# A nanobody against a hookworm SCP domain

The nanobody covered a stretch of β-strands on an SCP domain-containing protein from *Ancylostoma ceylanicum*. This largely hydrophobic surface was bordered by lysines, a short polar helical turn and the target's N-terminal loop.

Target sequence: MPPYTATHGHILSYHIIKKLNVDPKAALEEAIKTWAGQLKKVDPQTIGGAVFYQDEVEEKASDWAKMVTSKNSAVGCSVKECADQGFTLVICQYNGLFTSRDTLYAVGKPCSGCADPNVNRKCDTALGGGLCIKP

Starting nanobody: QVQLVESGGGLVQAGGSLRLSCAASGSFPEVSAMGWYRQAPGKQRELVATIINEDNIIYADSVKGRFTISRDNAKNTVYLQMNSLKPEDTAVYYCRHTDFTFYGTPDYWGQGTQVTVSS

The two are predicted to dock like this:
């Protein structure tokens, strides 16, 4: 189980379900849906080919930003039943550190590098593109 | 480490109101639950209310609609507004803080404040 410490190299998101006896997989799925859904509250602007942790995103979609930043290389999640307090807690911790106005991820046209005639690669468009793969 | 100090208890007639406060010696972590529990003479300690944030509040059925929990993170304080008090609400009220950012989710408890509701 990853540590819950938010101030020592991890960024933390949490989700509360006001029920007990929740299947841990279902609890995690609910949390992820809620965090990802924060994107609907904002219109992240692309500046110079990148999306940044702009003030609106920090205020309204911080959990979305934590999930999607390209700075992540690991995530650890846990589901805990806090029975004597009456809720189920989902926590995920991410190792991609960022602060106000940092780059979250770069945006480019899918497969822009694959078109080079000297590159022996094909564009993979199956999952929204952007990756060059071997033929 | 967090130390919790409750205040606002006292003697009140049935139908009256009291507001309990629980002040912390340190900052409340972002991922934490604050709660109020009570223990009447000869009974087990029971949950009254839990708050994590304004969207995540839980009340015991016996106090729902009469008690309101709130927290002010800028003042490191949690409140319990108790309205329409009944003799059955007589108990020692304890503040609890659970920090979900640490292994084992450590619990901190206050010393308690007496609430006595006379008929």
């Amino acid at each position: 189980m990853p540590p819950y410490t938010a101030t020592h190299g991890h960024i933390l998101s949490y989700h509360i379900i006001k029920k007990l006896n929740v299947d841990p997989k279902a609890a995690l799925e609910e949390a992820i849906k809620t965090w990802a859904g924060q994107l609907k509250k904002v219109d992240p602007q692309t500046i110079g080919g990148a999306v940044f942790y702009q003030d609106e995103v920090e205020e309204k979609a911080s959990d979305w930003a934590k999930m999607v930043t390209s700075k992540n290389s690991a995530v650890g999640c846990s589901v805990k039943e806090c029975a004597d307090q009456g809720f189920t807690l989902v926590i995920c911790q991410y190792n991609g550190l960022f602060t106000s106005r940092d780059t979250l991820y770069a945006v480019g046209k899918p497969c822009s590098g694959c078109a080079d005639p000297n590159v022996n690669r094909k564009c993979d468009t199956a999952l929204g593109g952007g990756l060059c793969i071997k033929p | 480490q967090v130390q919790l100090v409750e205040s606002g208890g006292g003697l009140v007639q049935a139908g009256g109101s009291l507001r309990l406060s629980c002040a912390a010696s340190g900052s409340f972590p972002e991922v934490s639950a604050m709660g109020w529990y009570r223990q009447a003479p000869g009974k087990q300690r029971e949950l009254v209310a839990t708050i994590i944030n304004e969207d995540n509040i839980i009340y015991a059925d016996s106090v729902k609609g009469r008690f309101t929990i709130s927290r002010d993170n800028a003042k490191n304080t949690v409140y319990l507004q108790m309205n329409s008090l009944k003799p059955e609400d007589t108990a020692v009220y304890y503040c609890r803080h659970t920090d979900f950012t640490f292994y084992g989710t450590p619990d901190y408890w206050g010393q308690g404040t007496q609430v006595t509701v006379s008929s």

Numbering runs sequentially along each chain, not by an antibody scheme. All structures and changes in binding described here were computed, not measured.

At the start, the binder's CDR2 lay over the target's Tyr14, Ile16, Lys18 and Phe87, while Val31 of CDR1 touched Leu12 and Tyr14. From CDR3, Phe100 rested on the target's Cys82, Phe87 and Leu89, and Arg96 and Thr98 met Asp84 and Gln85 in the turn, joined by framework residues Tyr37 and Leu47. Every substitution below was in the nanobody, and each mutant was built on, and compared with, the best design so far.

## Around the target's Gln85 and Phe87

Ala33Tyr/Tyr103Val was a much poorer predicted binder and could not be placed reliably on the target. Ala33 in CDR1 had only grazed the target's Gln85 and Phe87, and Tyr103 in CDR3 had rested on Pro3. A tyrosine may not have fitted at 33, although the two effects could not be separated.

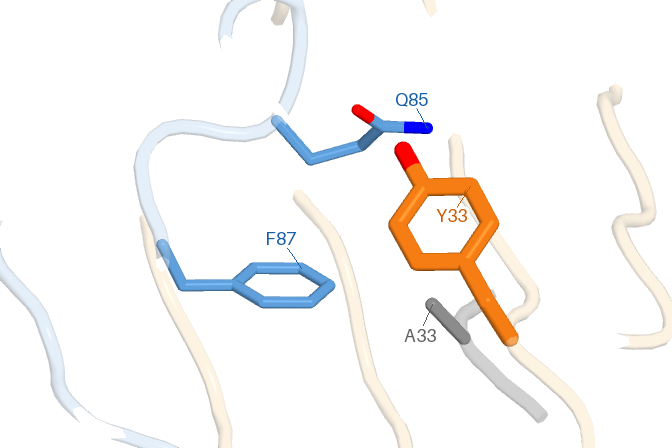
Ala33Tyr beside the target's Gln85 and Phe87, with the old side chain in gray, the new one in orange and target residues in blue. The close-ups each come from a single predicted structure, whose polar contacts are dashed; some don't hold up in repeat predictions, and the text doesn't count them.

Arg96Ser/Phe100Ile/Thr101Ile was predicted to be severely damaging, leaving no dependable binding mode. Serine could not replace Arg96's salt bridge to the target's Asp84, and isoleucine lacked the broad ring that had covered Cys82, Phe87 and Leu89. Thr101 had made only glancing contacts.

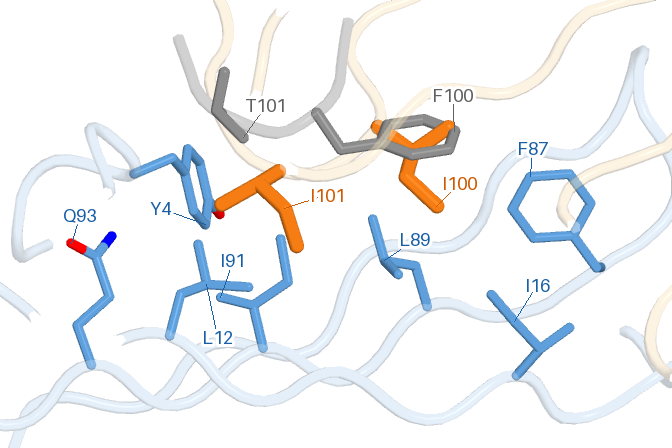
Phe100Ile and Thr101Ile, laid onto the earlier design's pose, near the target's Leu12, Phe87, Leu89 and Ile91.

With Thr50Phe/Ile52Trp/Asp55Tyr/Phe102Tyr, the modelled interface deteriorated sharply, and the binder's position became uncertain. In CDR2, Ile52 had nestled against the target's Tyr14, Ile16 and Phe87, with Thr50 just reaching Gln85 and Phe87, so large rings plausibly crowded this area. Asp55 had bonded to Lys18 through the backbone, and Phe102 had skimmed Tyr4.

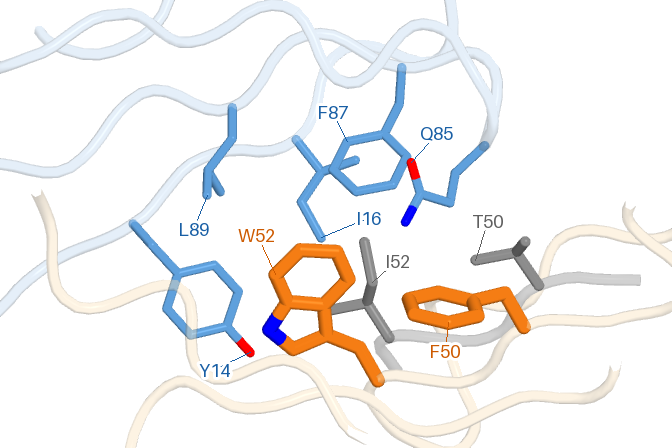
Ile52Trp and Thr50Phe with the target's Tyr14, Ile16, Gln85 and Phe87.

Thr50Tyr/Arg96His was also a far poorer predicted binder, with no trustworthy placement. It again put a ring beside the target's Gln85 and Phe87, while histidine, shorter than arginine and mostly uncharged, was an unlikely partner for Asp84.

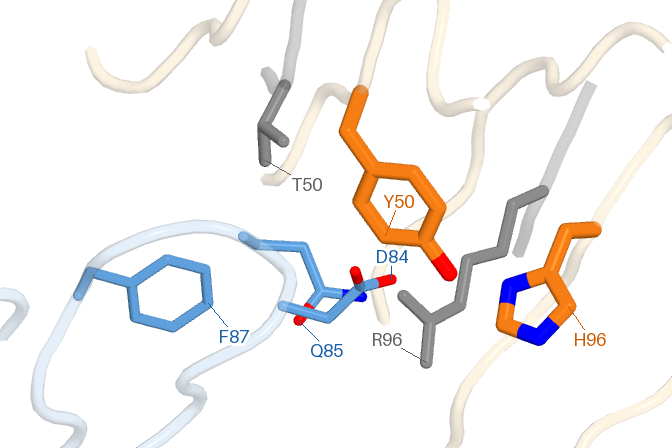
Thr50Tyr and Arg96His beside the target's Asp84, Gln85 and Phe87.

## CDR3 by the N-terminal loop, CDR2 on the strands

Asp55Glu/Phe102Ile/Tyr103His/Gly104Arg was predicted to be tolerated, with no real gain, so the starting design stayed. Glu55 kept the backbone hydrogen bond to the target's Lys18, and Ile102 brushed Pro2 and Pro3 instead of Tyr4. His103 gave up the packing on Pro3, and Arg104 found no lasting partner. The contact with Pro3 therefore seemed dispensable.

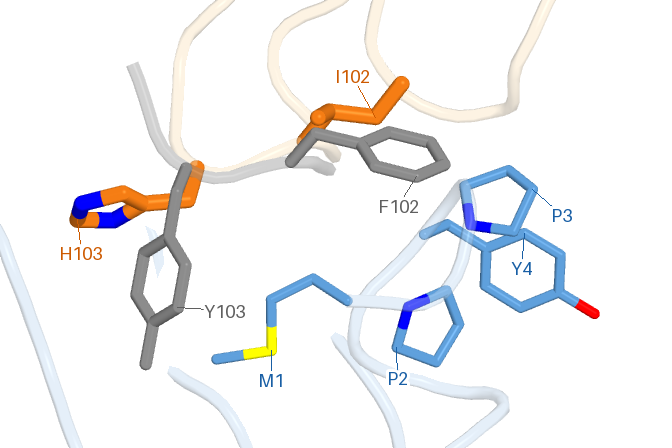
Phe102Ile and Tyr103His near the target's Met1, Pro2, Pro3 and Tyr4.

Asn56Leu/Arg96Tyr/Phe102Tyr was a poorer predicted binder whose orientation could not be settled. Asn56 had leaned on the target's Ile16, and Phe102 had hardly reached Tyr4. Removing the positive charge opposite Asp84 was a plausible cause, though it was not tested alone.

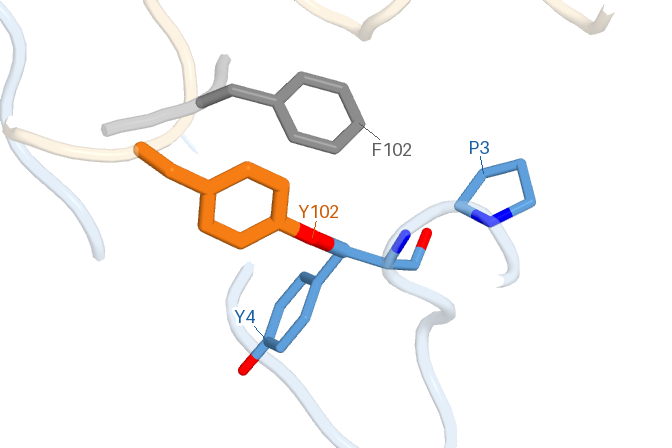
Phe102Tyr beside the target's Pro3 and Tyr4.

Ile52Leu/Arg96Lys left the modelled interface about as good as before and was not retained. Leu52 covered the target's Tyr14, Ile16 and Phe87 as isoleucine had. Lys96 preserved the salt bridge to Asp84 but not the packing on Gln85, while the binder's Tyr37 gained a hydrogen bond to Asp84 and Tyr103 left Pro3. Similar size at 52 and the same charge at 96 appeared sufficient.

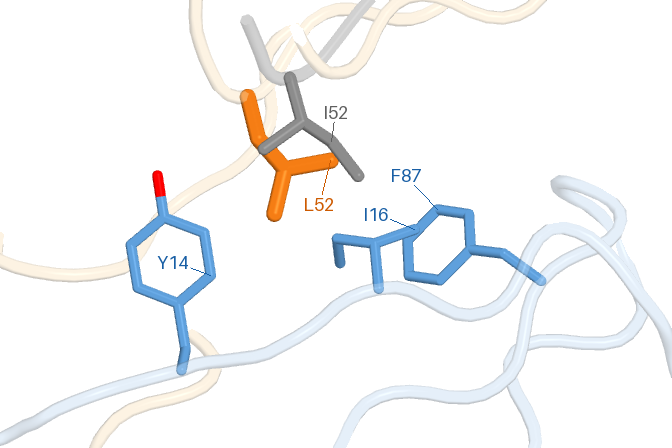
Ile52Leu against the target's Tyr14, Ile16 and Phe87.

Asn56Ile/Ile58Ser/Tyr103Phe was predicted to be highly damaging, and no reliable complex emerged. Ile58 had spanned the target's Lys18, Gly86 and Phe87, a surface that a small polar serine would struggle to cover. The other substitutions, facing Ile16 and Pro3, may also have contributed.

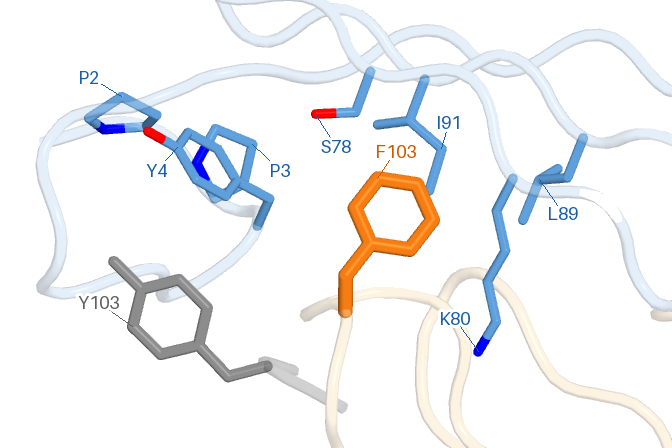
Tyr103Phe with the target's Pro2, Pro3, Tyr4 and Lys80.

Asn53Asp/Phe102Val/Gly104Arg was a better predicted binder and became the best design so far. Asp53 kept the hydrogen bond to the target's Tyr14, and a carboxylate may have accepted it more strongly than an amide. Val102 still only skimmed Tyr4, Arg104 made no persistent contact, and Tyr103 came off Pro3. The contacts did not reveal which substitution helped.

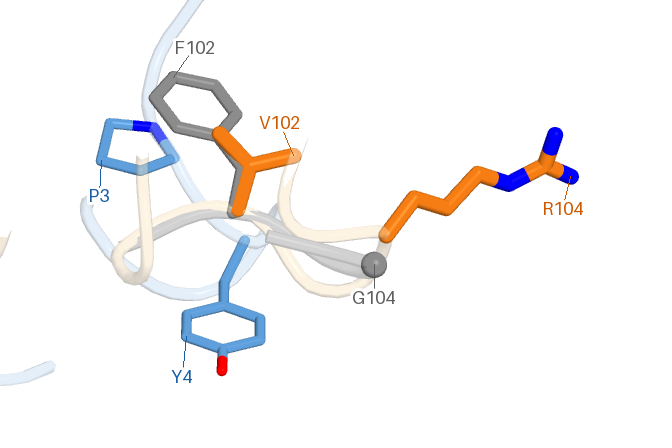
Phe102Val and Gly104Arg near the target's Pro3 and Tyr4.

## The hydrophobic face and its CDR1 and CDR2 neighbours

The modelled interface deteriorated greatly with Asp53Ile/Phe100Trp/Thr101Met/Thr105Glu. Trp100 kept phenylalanine's partners on the target, which by then included Lys80, and Met101 reached Leu12 and Gln93. However, Ile53 could only pack on Tyr14, without hydrogen bonding, and Glu105 lost threonine's contact with Lys80. The binder shifted, taking Val31 and Ile52 off Tyr14 and breaking Ile57's backbone bond to Lys18. New contacts elsewhere evidently did not compensate.

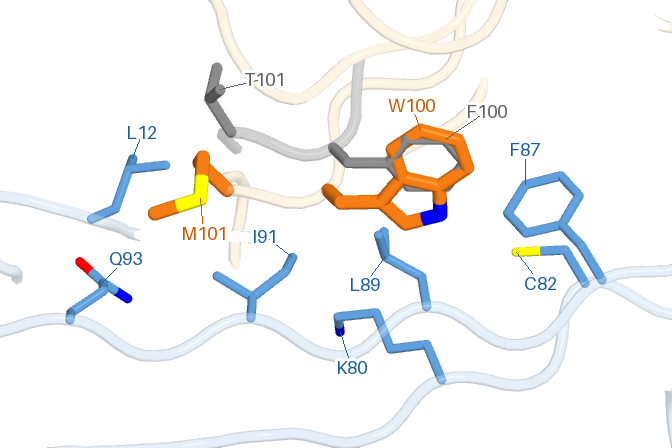
Phe100Trp and Thr101Met with the target's Leu12, Lys80, Phe87, Leu89 and Gln93.

Arg96Lys/Thr98His/Phe100Trp was a much poorer predicted binder. Lys96 still paired with the target's Asp84, but His98 lost the hydrogen bond to Gln85 and Trp100 no longer lay on Phe87. The binder's Leu47 left Gln85, although Thr50 moved onto it, and Ile58 left Lys18 and Gly86. Since lysine had been tolerated earlier, suspicion fell on the larger side chains at 98 and 100.

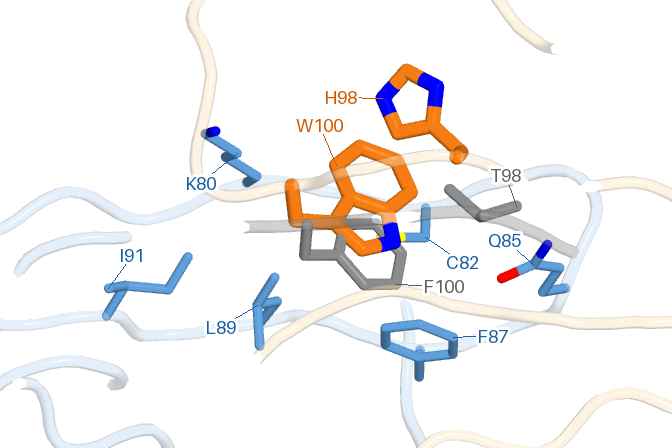
Phe100Trp and Thr98His near the target's Cys82, Gln85, Phe87 and Leu89.

Val31Glu/Thr50Asp was predicted to be very damaging, with no credible docked arrangement. Val31 had sat on the target's Tyr14, and Thr50 next to Gln85 and Phe87. Burying carboxylates near these aromatic rings would probably cost hydration with little in return.

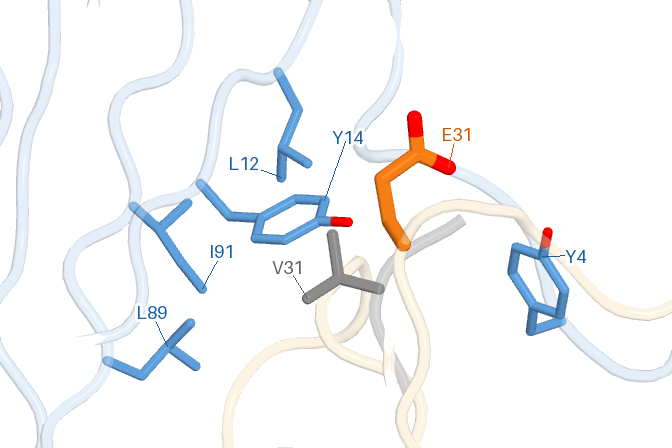
Val31Glu near the target's Leu12, Tyr14, Leu89 and Ile91.

For Thr50Gly/Asn56Ser, the modelled interface deteriorated. Ser56 still touched the target's Ile16, but Gly50 lost even the light contact with Phe87. The binder slid, gaining contacts with Leu89, Asp84 and Gln85, while its Ile52 left Tyr14, and Ile57 and Ile58 left Lys18. Threonine may have served as a spacer that kept CDR2 in register.

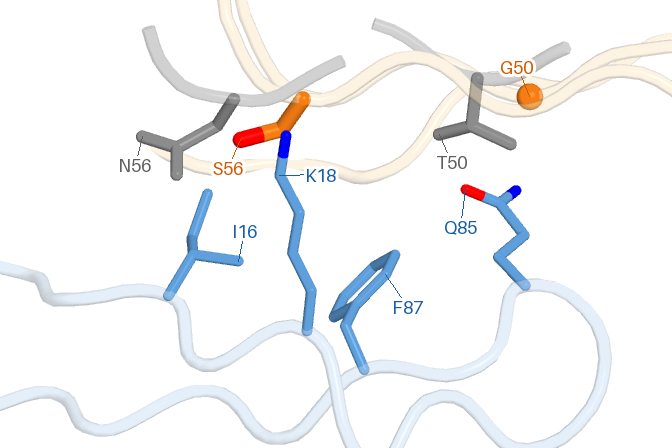
Asn56Ser and Thr50Gly with the target's Ile16, Lys18, Gln85 and Phe87.

Asp55Gly/Phe100Ile/Tyr103Ser gave a poorer predicted binder. Gly55 lost the backbone bond to the target's Lys18, and Ser103 exchanged the packing that tyrosine had by then made on Tyr4 for a faint touch on Lys80. Ile100 retained only Leu89, suggesting that it was too compact to span the patch. The binder's Thr98 also lost its bond to Gln85, and Ile58 left Gly86.

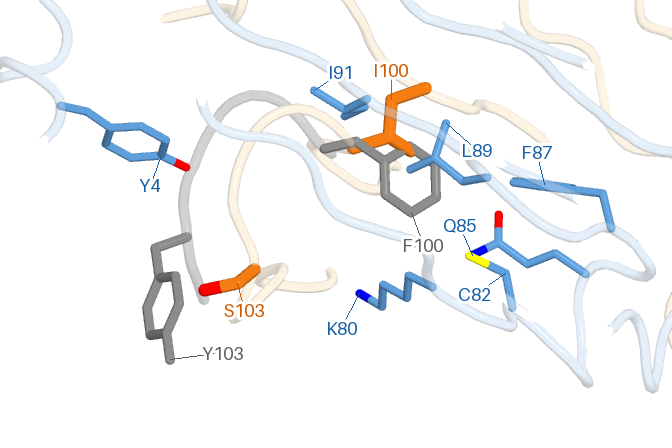
Phe100Ile and Tyr103Ser near the target's Tyr4, Lys80, Phe87 and Leu89.

Ile52Thr/Asp53Asn/Val102Arg was predicted to be strongly damaging and had no well-defined position on the target. Threonine offered less hydrophobic surface to the target's Tyr14, Ile16 and Phe87, and arginine added bulk and charge where valine had grazed Tyr4. Asn53 had bonded to Tyr14 in the starting design, so that reversion alone seemed an unlikely explanation.

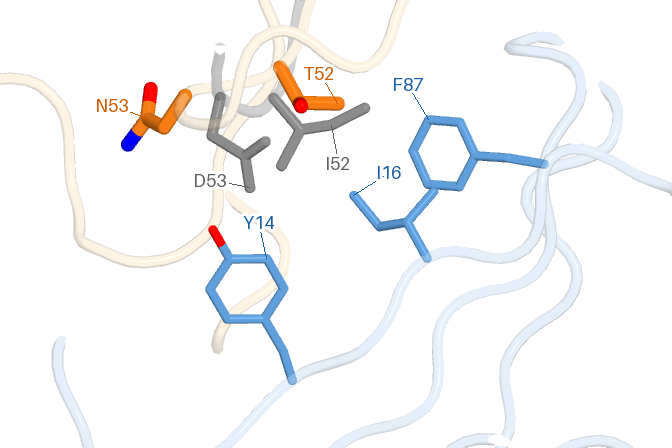
Ile52Thr and Asp53Asn against the target's Tyr14, Ile16 and Phe87.

## The outer parts of CDR1 and CDR3

With Tyr103His/Pro106Asp, the modelled interface improved, making this the best design so far. His103 gave up the packing on the target's Tyr4, and position 106 had no stable contact before or after. Instead, the binder's Val102 gained a backbone hydrogen bond to the target's Ser78 and packed on Ile91. The substitutions probably acted indirectly, letting CDR3 settle against the strands.

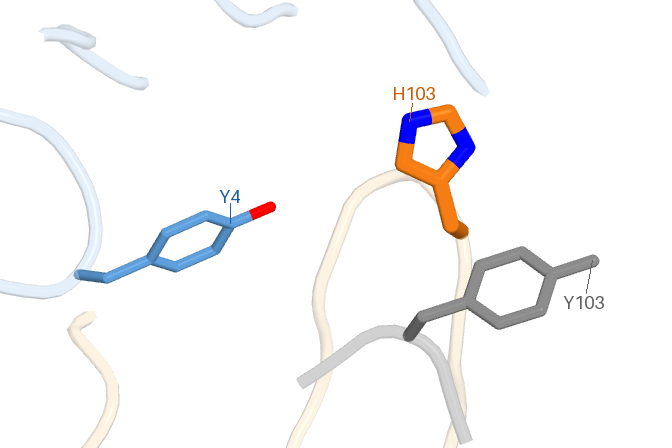
Tyr103His beside the target's Tyr4.

Phe28Ile/Pro29Leu/Glu30Pro/Asp99Asn was predicted to be advantageous and was carried forward. None of the new side chains held a contact, and Glu30's packing on the target's Leu12 was lost. Yet the binder's Thr50 now hydrogen bonded to the backbone of Gln85 and packed on Phe87, and Val102 added a backbone bond to Lys80. Altered loop shapes may have seated the binder better, though no single substitution could be credited.

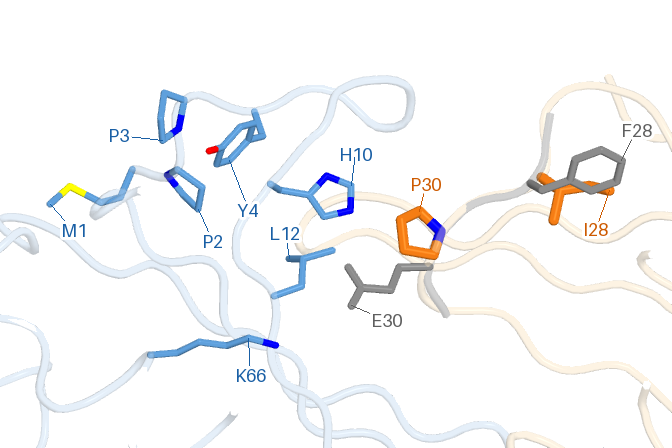
Glu30Pro and Phe28Ile near the target's Pro3, Tyr4, His10 and Leu12.

Pro30Ile/Asp53Asn/Phe100Leu/Asp107Ser was a far poorer predicted binder. Ile30 gained packing on the target's Pro3, Asn53 kept the bond to Tyr14, and Ser107 lost only a marginal contact with Gln85. Leu100, however, held Leu89 without reaching Cys82 or Phe87, while the binder's Thr101 lost its backbone bond to Lys80 and Val102 left Gly76. Losing the ring at 100 seemed the likeliest cause.

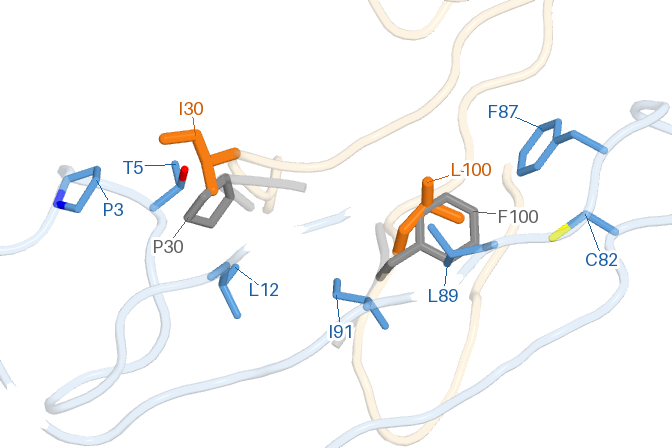
Phe100Leu and Pro30Ile with the target's Pro3, Cys82, Phe87 and Leu89.

## The interface as a whole

The best design overall combined Asn53Asp/Phe102Val/Gly104Arg, Tyr103His/Pro106Asp and Phe28Ile/Pro29Leu/Glu30Pro/Asp99Asn. It was a far better predicted binder than the start, with a confidently modelled interface.

Final nanobody: QVQLVESGGGLVQAGGSLRLSCAASGSILPVSAMGWYRQAPGKQRELVATIIDEDNIIYADSVKGRFTISRDNAKNTVYLQMNSLKPEDTAVYYCRHTNFTVHRTDDYWGQGTQVTVSS

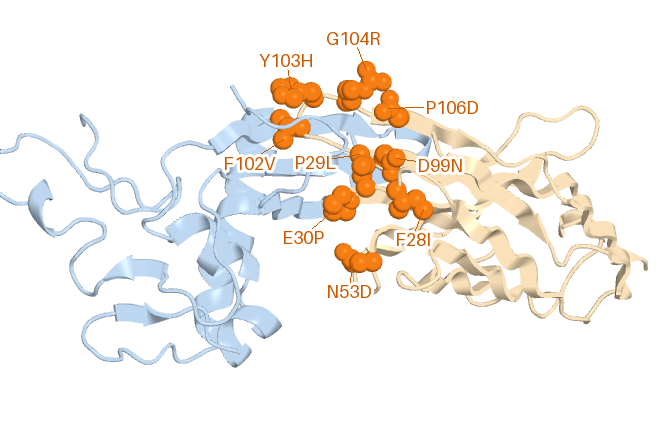
The final complex, with the target in pale blue, the binder in pale orange and side chains that differ from the start as orange spheres.

The predictions favored hydrophobic coverage of the target's Phe87 and its neighbours: phenylalanine at binder position 100, isoleucine or leucine at 52, isoleucine at 58 and valine at 31. Around this core, they favored a positive charge at 96 for Asp84, threonines at 50 and 98 for Gln85, and a hydrogen-bonding residue at 53 for Tyr14. Backbone bonds secured the edges, from 55 and 57 to the target's Lys18 and from 101 and 102 to the strand carrying Ser78 and Lys80. The small Val102 lay against Gly76, Cys77 and Ile91 through Gln93.

Most substitutions came in groups, so the cautions remain inferences. The predictions argued against rings at 33, 50 or 52, acids at 31 or 50, small polar residues at 52 or 58, removing the charge at 96, and replacing Phe100 with isoleucine, leucine or tryptophan. They favored preserving that core and varying the nearby loop residues, where substitutions could accompany a better modelled fit without touching the target themselves.